The starting design was an antibody Fv, made of heavy-chain (HC) and light-chain (LC) variable domains, set against a helix of the Mu transposase C-terminal domain-containing protein from Escherichia coli.

Target: MANLTGRLRTAPEELVRINLLPHESATVSELGIRLFGCFYTCQEAIREGWFHRGQGRRPTGVTVAYDPRSADHIYLRPSNSLKDYWVCDLADRSRRFRGMTFWDVWLLSREERRSDTNA

Starting design: VH: QVQLQQSGGGLVQPGGSMKIFCAASGFSLGDYINDWVRQSPEKGLEWVAEILRKAAKGETYYAESVKGRFTITRDDSKSRMSLQMNSLRAEDTGIYYCSGLGKLGGYWGQGTTVTVSS VL: DIQLTQTPLSLPVSLGDQASISCRSSQSLDDDDGNSYLHWYLQKPGQSPKLLIYKASNRASGVPDRFSGSGSGTDFTLKISSVEAEDLGVYFCSQDTGDITFGGGTKLEIK

Structure prediction before any mutation:
Amino acid sequence: MANLTGRLRTAPEELVRINLLPHESATVSELGIRLFGCFYTCQEAIREGWFHRGQGRRPTGVTVAYDPRSADHIYLRPSNSLKDYWVCDLADRSRRFRGMTFWDVWLLSREERRSDTNA
Amino acid sequence: QVQLQQSGGGLVQPGGSMKIFCAASGFSLGDYINDWVRQSPEKGLEWVAEILRKAAKGETYYAESVKGRFTITRDDSKSRMSLQMNSLRAEDTGIYYCSGLGKLGGYWGQGTTVTVSS
Amino acid sequence: DIQLTQTPLSLPVSLGDQASISCRSSQSLDDDDGNSYLHWYLQKPGQSPKLLIYKASNRASGVPDRFSGSGSGTDFTLKISSVEAEDLGVYFCSQDTGDITFGGGTKLEIK
Repeated sequence: MANLTGRLRTAPEELVRINLLPHESATVSELGIRLFGCFYTCQEAIREGWFHRGQGRRPTGVTVAYDPRSADHIYLRPSNSLKDYWVCDLADRSRRFRGMTFWDVWLLSREERRSDTNA
Repeated sequence: QVQLQQSGGGLVQPGGSMKIFCAASGFSLGDYINDWVRQSPEKGLEWVAEILRKAAKGETYYAESVKGRFTITRDDSKSRMSLQMNSLRAEDTGIYYCSGLGKLGGYWGQGTTVTVSS
Repeated sequence: DIQLTQTPLSLPVSLGDQASISCRSSQSLDDDDGNSYLHWYLQKPGQSPKLLIYKASNRASGVPDRFSGSGSGTDFTLKISSVEAEDLGVYFCSQDTGDITFGGGTKLEIK
């Protein structure tokens, strides 16, 4: 018997937040999932074998949600579902960006380019 | 509230010197990369000098056209930067902007006019 | 020294029109990780320049989604899907792979 007096429950608060974040296309390579110059990984993508060199299981591109104020995580949207997401963390090569906004990532990247051009 | 307030500028003879200033309120300039960019009708926007974050030891870089004549400095305790301009030439005439990238999507000061005229 | 060439120099439009501005670089602005260090600014009349798009396609905070950037390598495009009065002014591309350079600007103006 359905409870007709109960509260209406919306999607989990986190899913609602992620669905309202800006979405962007990210690329995938053996280095990770790339967005805005940061590389990410997640356990789901590792289990799917996305980052193995020579594996044919890697998608060409994926949709991710991101929070402009924090580069720590992105939220990958698996194909065919807006009800699911994978939480992706910064990969080791991008660990220096932890705790940064995507703007701070740009600042650090700029300074690294200055160092690289000062041969 | 975040603001870049510029001061200094004005008329100077060729070969003269001038110092212009940019002060931040609401944030610390040393947490960002700071630039001077000038604008003239003949050359449009032209980058002049850059100073890196305090965390990057404030390294400085100059456009070739001003190298050796201009000096960018920043006083992190006062959140203020300056551009010392020596041996000024007519082609240095323009509106000079300071820029603080990384916070609020690339914030620029209001501009300071420098006129080098004989 | 990286030169940026913008076309057109002037772009007259009616409100609600689509607008497209091109920036071409004398050399590639890409790194090995797929970043394109090309940025777009708008200078409204009487104001300082303001960042619109960074790294070719990323909207800066608070920029409406009618603005979009695309391109890589040496060819880049800024599009405005439906021009509003507040979009009028001069658009500049800029690159920061090393020393910063700017394009010559494109004036977006009402017919």

Numbering runs sequentially along each chain; antibody residues carry HC or LC, and unprefixed residues belong to the target. HC E50, LC D96 and LC D99 formed salt bridges with the helix's arginines, R110, R113 and R114, while HC R53 paired with E111. LC Y54 lay against W103 and W106, and CDR-L1 reached sideways to R34 and F39. Every structure and outcome here reflects a computed view of the interface, with nothing measured in a laboratory.

## Step 1: LC D99Q

LC D99Q was expected to hurt relative to the starting design, the first incumbent (the best design so far). The aspartate in CDR-L3 had formed a salt bridge with R114, which neutral glutamine only grazed. The lost charge pairing probably outweighed new contacts elsewhere, and the mutation was dropped.

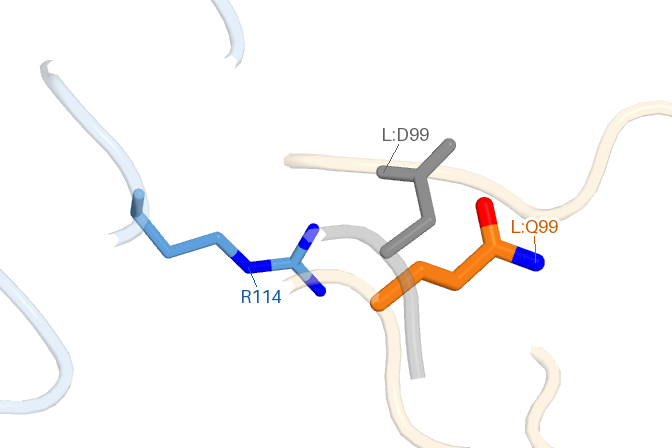
LC D99Q beside R114, with the old side chain gray, the new one orange and target residues blue. These views use one predicted model apiece and draw its polar contacts as dashes; the text follows the consensus of the predictions, so the two can differ.

## Step 2: HC E50Y + HC L101F + LC D33W

This combination was predicted to be severely damaging. HC E50 had paired with R110 and R114, HC L101 had brushed W106 and L107, and LC D33 had contacted R34, F39 and R93. The variant could not be placed reliably, so no single aromatic replacement could be blamed.

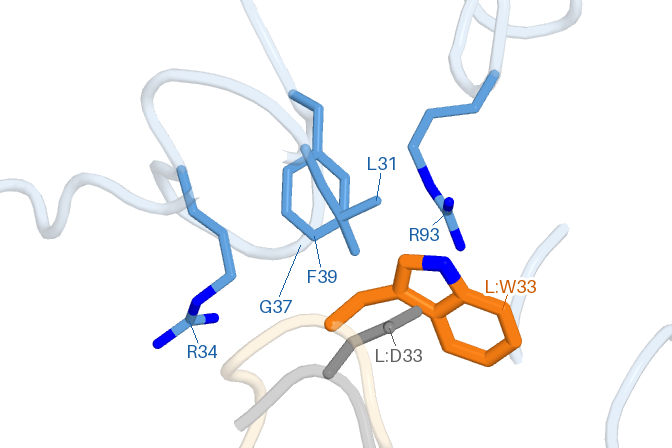
LC D33W, overlaid on the earlier pose, near L31, R34, G37, F39 and R93.

## Step 3: LC G34F

LC G34F was predicted to be tolerated, with no clear gain. The glycine in CDR-L1 had skimmed R34, whereas phenylalanine rested against L31. There was evidently room for a ring, but the incumbent stayed.

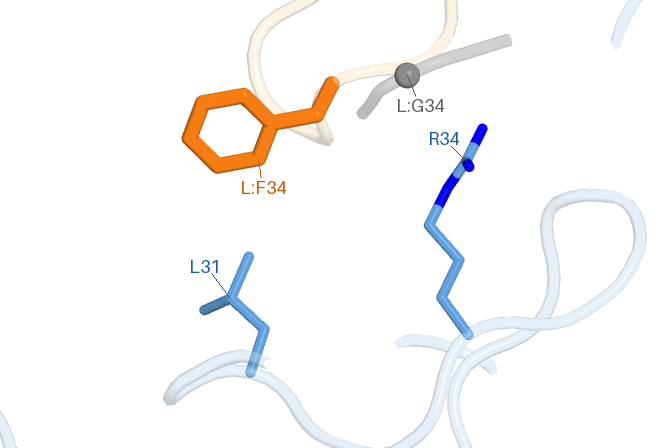
LC G34F with L31 and R34.

## Step 4: HC E50D + LC G34R + LC S61T

Together these mutations were expected to hurt badly. No dependable pose emerged to explain why. The shorter aspartate may have struggled to reach R110 and R114, and the new arginine may have been repelled by R34. LC S61 had made no lasting target contact.

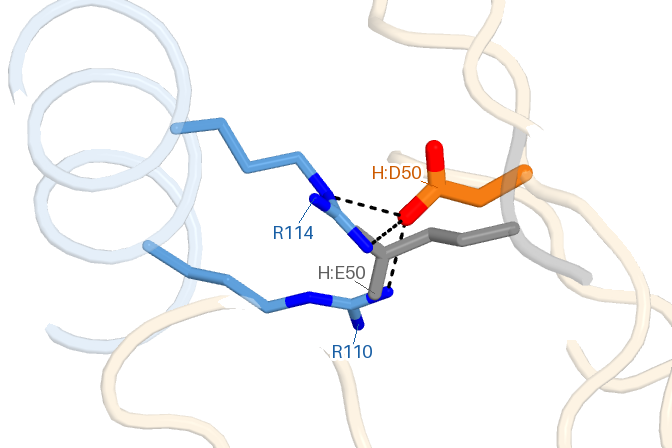
HC E50D with R110 and R114.

## Step 5: HC L52V + LC N35S + LC G98T

Heavy damage was predicted for this set. HC L52 had leaned on E111 and R114, LC N35 had hydrogen-bonded to R34, and the LC G98 backbone had bonded to R110. Shorter side chains or a less flexible backbone could have disturbed these contacts, but the variant's position was too uncertain to tell.

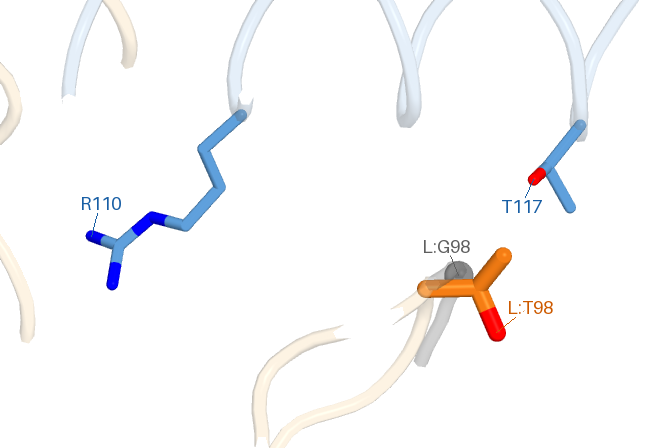
LC G98T with R110 and T117.

## Step 6: LC Y37W

On its own, LC Y37W was predicted to be highly damaging. This CDR-L1 tyrosine had hydrogen-bonded to S109 and lain against R113. Tryptophan touched both and reached W106, but lost the hydrogen bond. The site may suit tyrosine's size and hydroxyl; touching more of the target did not mean a better fit.

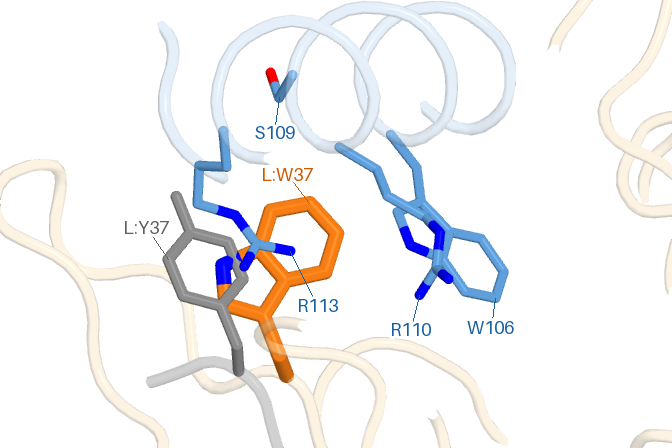
LC Y37W among W106, S109, R110 and R113.

## Step 7: HC L104D

HC L104D was expected to help greatly, and the variant became the incumbent. Neither leucine nor aspartate at this CDR-H3 position made steady contact with the target, so direct contacts did not explain the gain. Nearby, however, HC L101 settled against W103 and W106, while HC Y61 gained packing with N118. Exchanging a hydrophobic side chain for an acid may have favored a better loop shape, or complemented the helix's arginines from a distance.

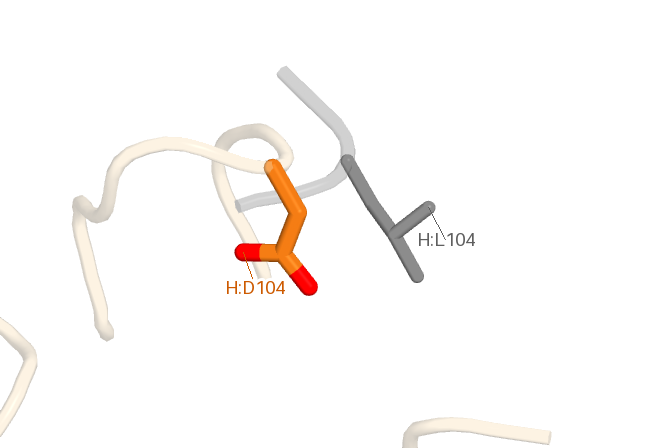
HC L104D, with the old binder overlaid on the new pose and no target residue close enough to draw.

## Step 8: HC G106E + LC D33Y + LC N58I

This trio was predicted to be advantageous and was carried forward into a new incumbent. HC E106 packed against W103, which glycine had hardly reached. LC Y33 gave up a backbone hydrogen bond to R34 for one with the G37 backbone, and lay against G37 and F39. LC I58 kept the F36 contact and added Y66, an aromatic setting plausibly suited to isoleucine.

Neighboring CDR-L1 residues gained contacts with R34 and F36, while HC A56 lost its packing on E111, and HC K103 on D104. A closer fit around F36 may have driven the gain, but no mutation was tested alone.

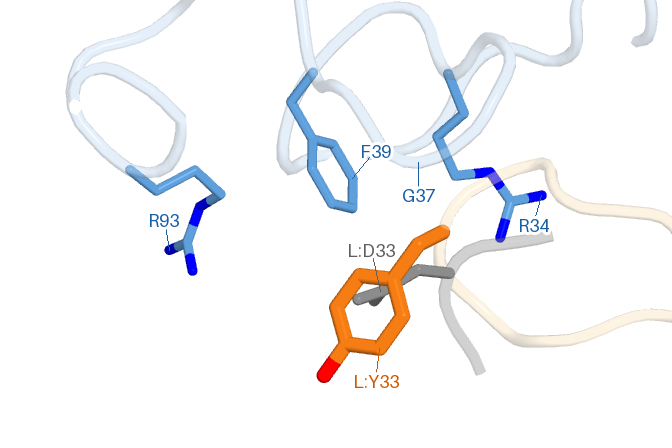
LC D33Y with R34, G37, F39 and R93.

## Step 9: HC G105Q

HC G105Q was expected to make little difference and was not kept. Glutamine, like glycine before it, only grazed W103, so the longer side chain added no substantial contact.

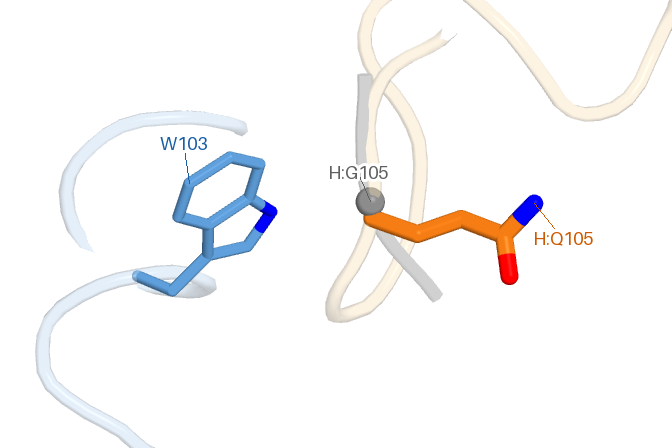
HC G105Q beside W103.

## Step 10: HC L101P + LC Y37K + LC T97I

These mutations were predicted to be very damaging. HC L101 had spanned W103, W106, L107 and R110; proline retained only W103 and L107. LC Y37 had been hydrogen-bonded and packed to R113, whereas lysine scarcely reached it and brought a like charge. LC I97, like threonine, stayed marginal to R113. The first two mutations seemed the likelier causes, although HC I33 also lost packing on L107 and E111.

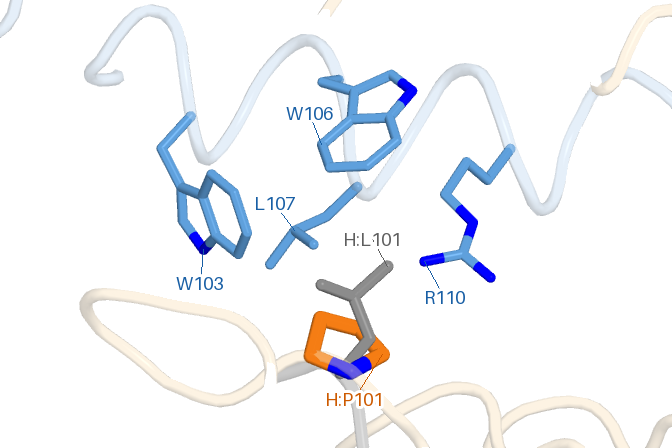
HC L101P with W103, W106, L107 and R110.

## Step 11: HC D35G + LC Y33N + LC I100S

The combination was predicted to be tolerated, leaving the incumbent in place. Glycine removed the HC D35 salt bridge to R110, and LC position 100 remained at that arginine's fringe. LC N33 reproduced tyrosine's backbone bond to G37 and its packing on G37 and F39. The ring and this particular salt bridge therefore appeared dispensable, unless the mutations offset one another.

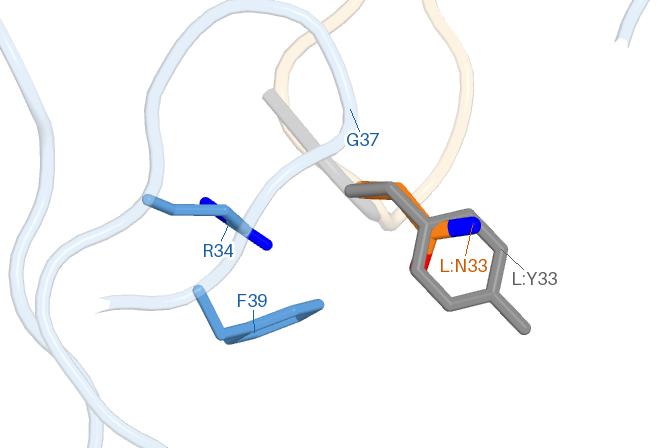
LC Y33N with R34, G37 and F39.

## Step 12: HC R53W + LC Y37L + LC Y54K

This set was expected to hurt severely. It replaced the arginine paired with E111, the tyrosine bonded to R113 and the tyrosine covering F102, W103 and W106. Any of these losses could have mattered, and the prediction offered no trustworthy arrangement of the new side chains.

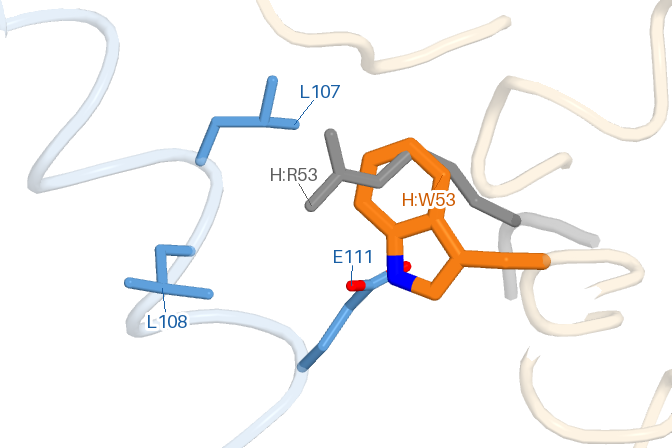
HC R53W, overlaid on the earlier pose, near L107, L108 and E111.

## Step 13: LC T97R

A neutral result was predicted for LC T97R, which was not retained. Both side chains made only glancing contact with R113. Even a positive charge seemed acceptable here, perhaps because it stayed peripheral.

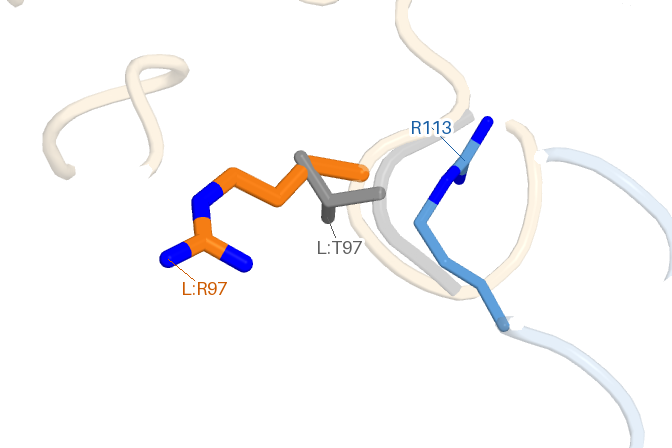
LC T97R beside R113.

## Step 14: HC G105K + LC I58P + LC D96Y

These changes were predicted to be damaging. LC D96 had formed salt bridges with R110 and R113 and a hydrogen bond with W106. Tyrosine instead lay against R110 and R114 and hydrogen-bonded to R114, which lost its salt bridge with LC D99. LC P58 kept F36 but released Y66, and HC K105 merely brushed W103. Weaker charge pairing was a plausible cause, though not an isolated one.

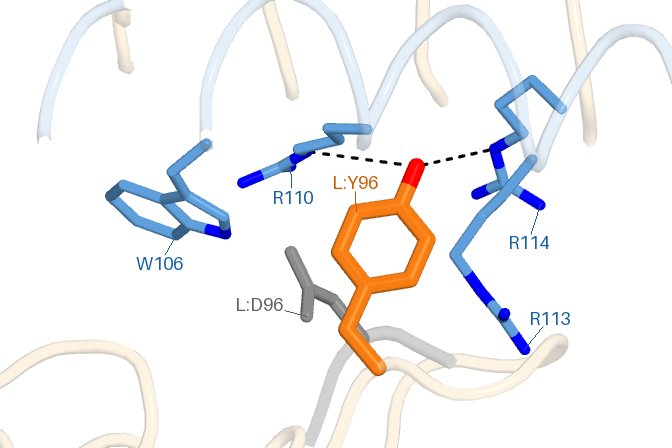
LC D96Y among W106, R110, R113 and R114.

## Step 15: LC G98N

LC G98N was expected neither to help nor to hurt. Where glycine had just skimmed R114, asparagine hydrogen-bonded to R114 and T117. The new bonds may only have repaid the cost of taking polar groups out of water, and the incumbent stood.

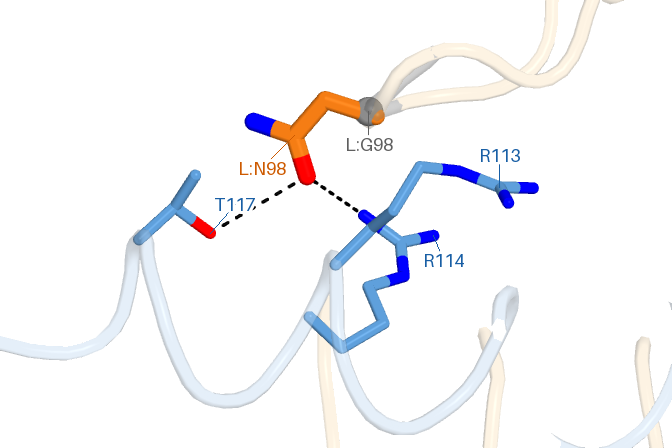
LC G98N with R113, R114 and T117.

## Step 16: LC Y54D

The single mutation LC Y54D was predicted to be severely damaging. This framework tyrosine had covered F102, W103 and W106 and hydrogen-bonded to the W103 backbone. Aspartate barely reached W106, and HC L101 also lost its packing on both tryptophans. A small, charged group was probably a poor partner for this aromatic surface.

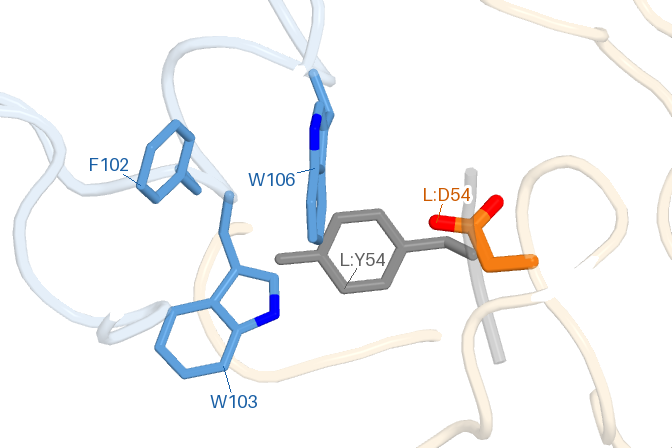
LC Y54D with F102, W103 and W106.

## Step 17: HC I33G + HC A56G + LC D32N

This combination was expected to hurt greatly. HC I33 had nestled against L107, R110 and E111, and glycine held none of them. HC R53 also lost its L107 packing and backbone bond to E111. HC position 56 stayed marginal to E111 and LC N32 preserved the backbone bond to R34, making the missing isoleucine the leading suspect.

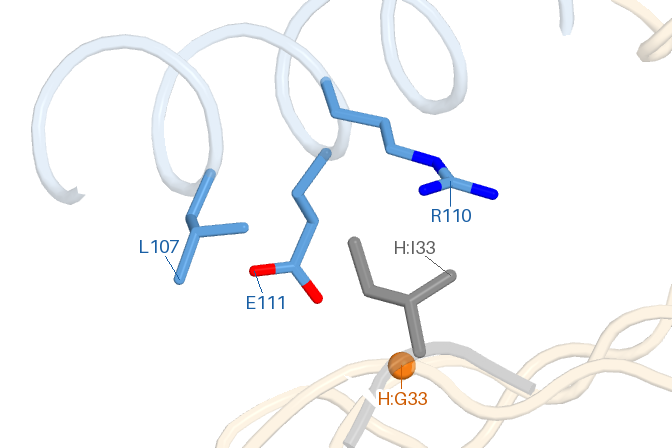
HC I33G with L107, R110 and E111.

## The resulting design

The best design was the incumbent from step 8, carrying HC L104D + HC G106E + LC D33Y + LC N58I. It was predicted to be far better than the start, with a confidently modelled interface.

Final design: VH: QVQLQQSGGGLVQPGGSMKIFCAASGFSLGDYINDWVRQSPEKGLEWVAEILRKAAKGETYYAESVKGRFTITRDDSKSRMSLQMNSLRAEDTGIYYCSGLGKDGEYWGQGTTVTVSS VL: DIQLTQTPLSLPVSLGDQASISCRSSQSLDDDYGNSYLHWYLQKPGQSPKLLIYKASIRASGVPDRFSGSGSGTDFTLKISSVEAEDLGVYFCSQDTGDITFGGGTKLEIK

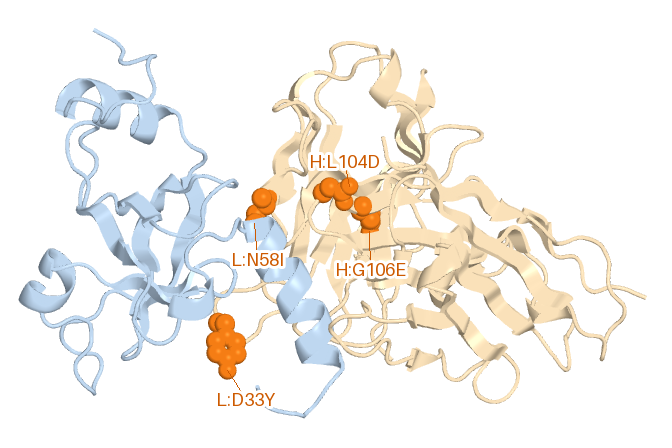
The final complex, with the target pale blue, the binder pale orange and side chains that differ from the start as orange spheres.

## What this target wants

The predictions favored aromatic and hydrophobic cover for the helix: tyrosine at LC 54 and leucine at HC 101 over W103 and W106, with isoleucine at HC 33 against L107. They also favored acids at HC 50, LC 96 and LC 99 facing the arginines, tyrosine at LC 37 beside R113, and arginine at HC 53 opposite E111. Single mutations supported the choices at LC 37, LC 54 and LC 99; the others rested on contacts and combined changes.

Around this core, the predictions strongly preferred aspartate to leucine at HC 104. More tentatively, they favored glutamate at HC 106 against W103, a hydrophobic side chain at LC 58 near F36 and Y66, and a neutral residue at LC 33 bonding to the G37 backbone. The changes to avoid were neutralizing the central acids, shrinking or charging the hydrophobic cover, and enlarging LC Y37 to tryptophan.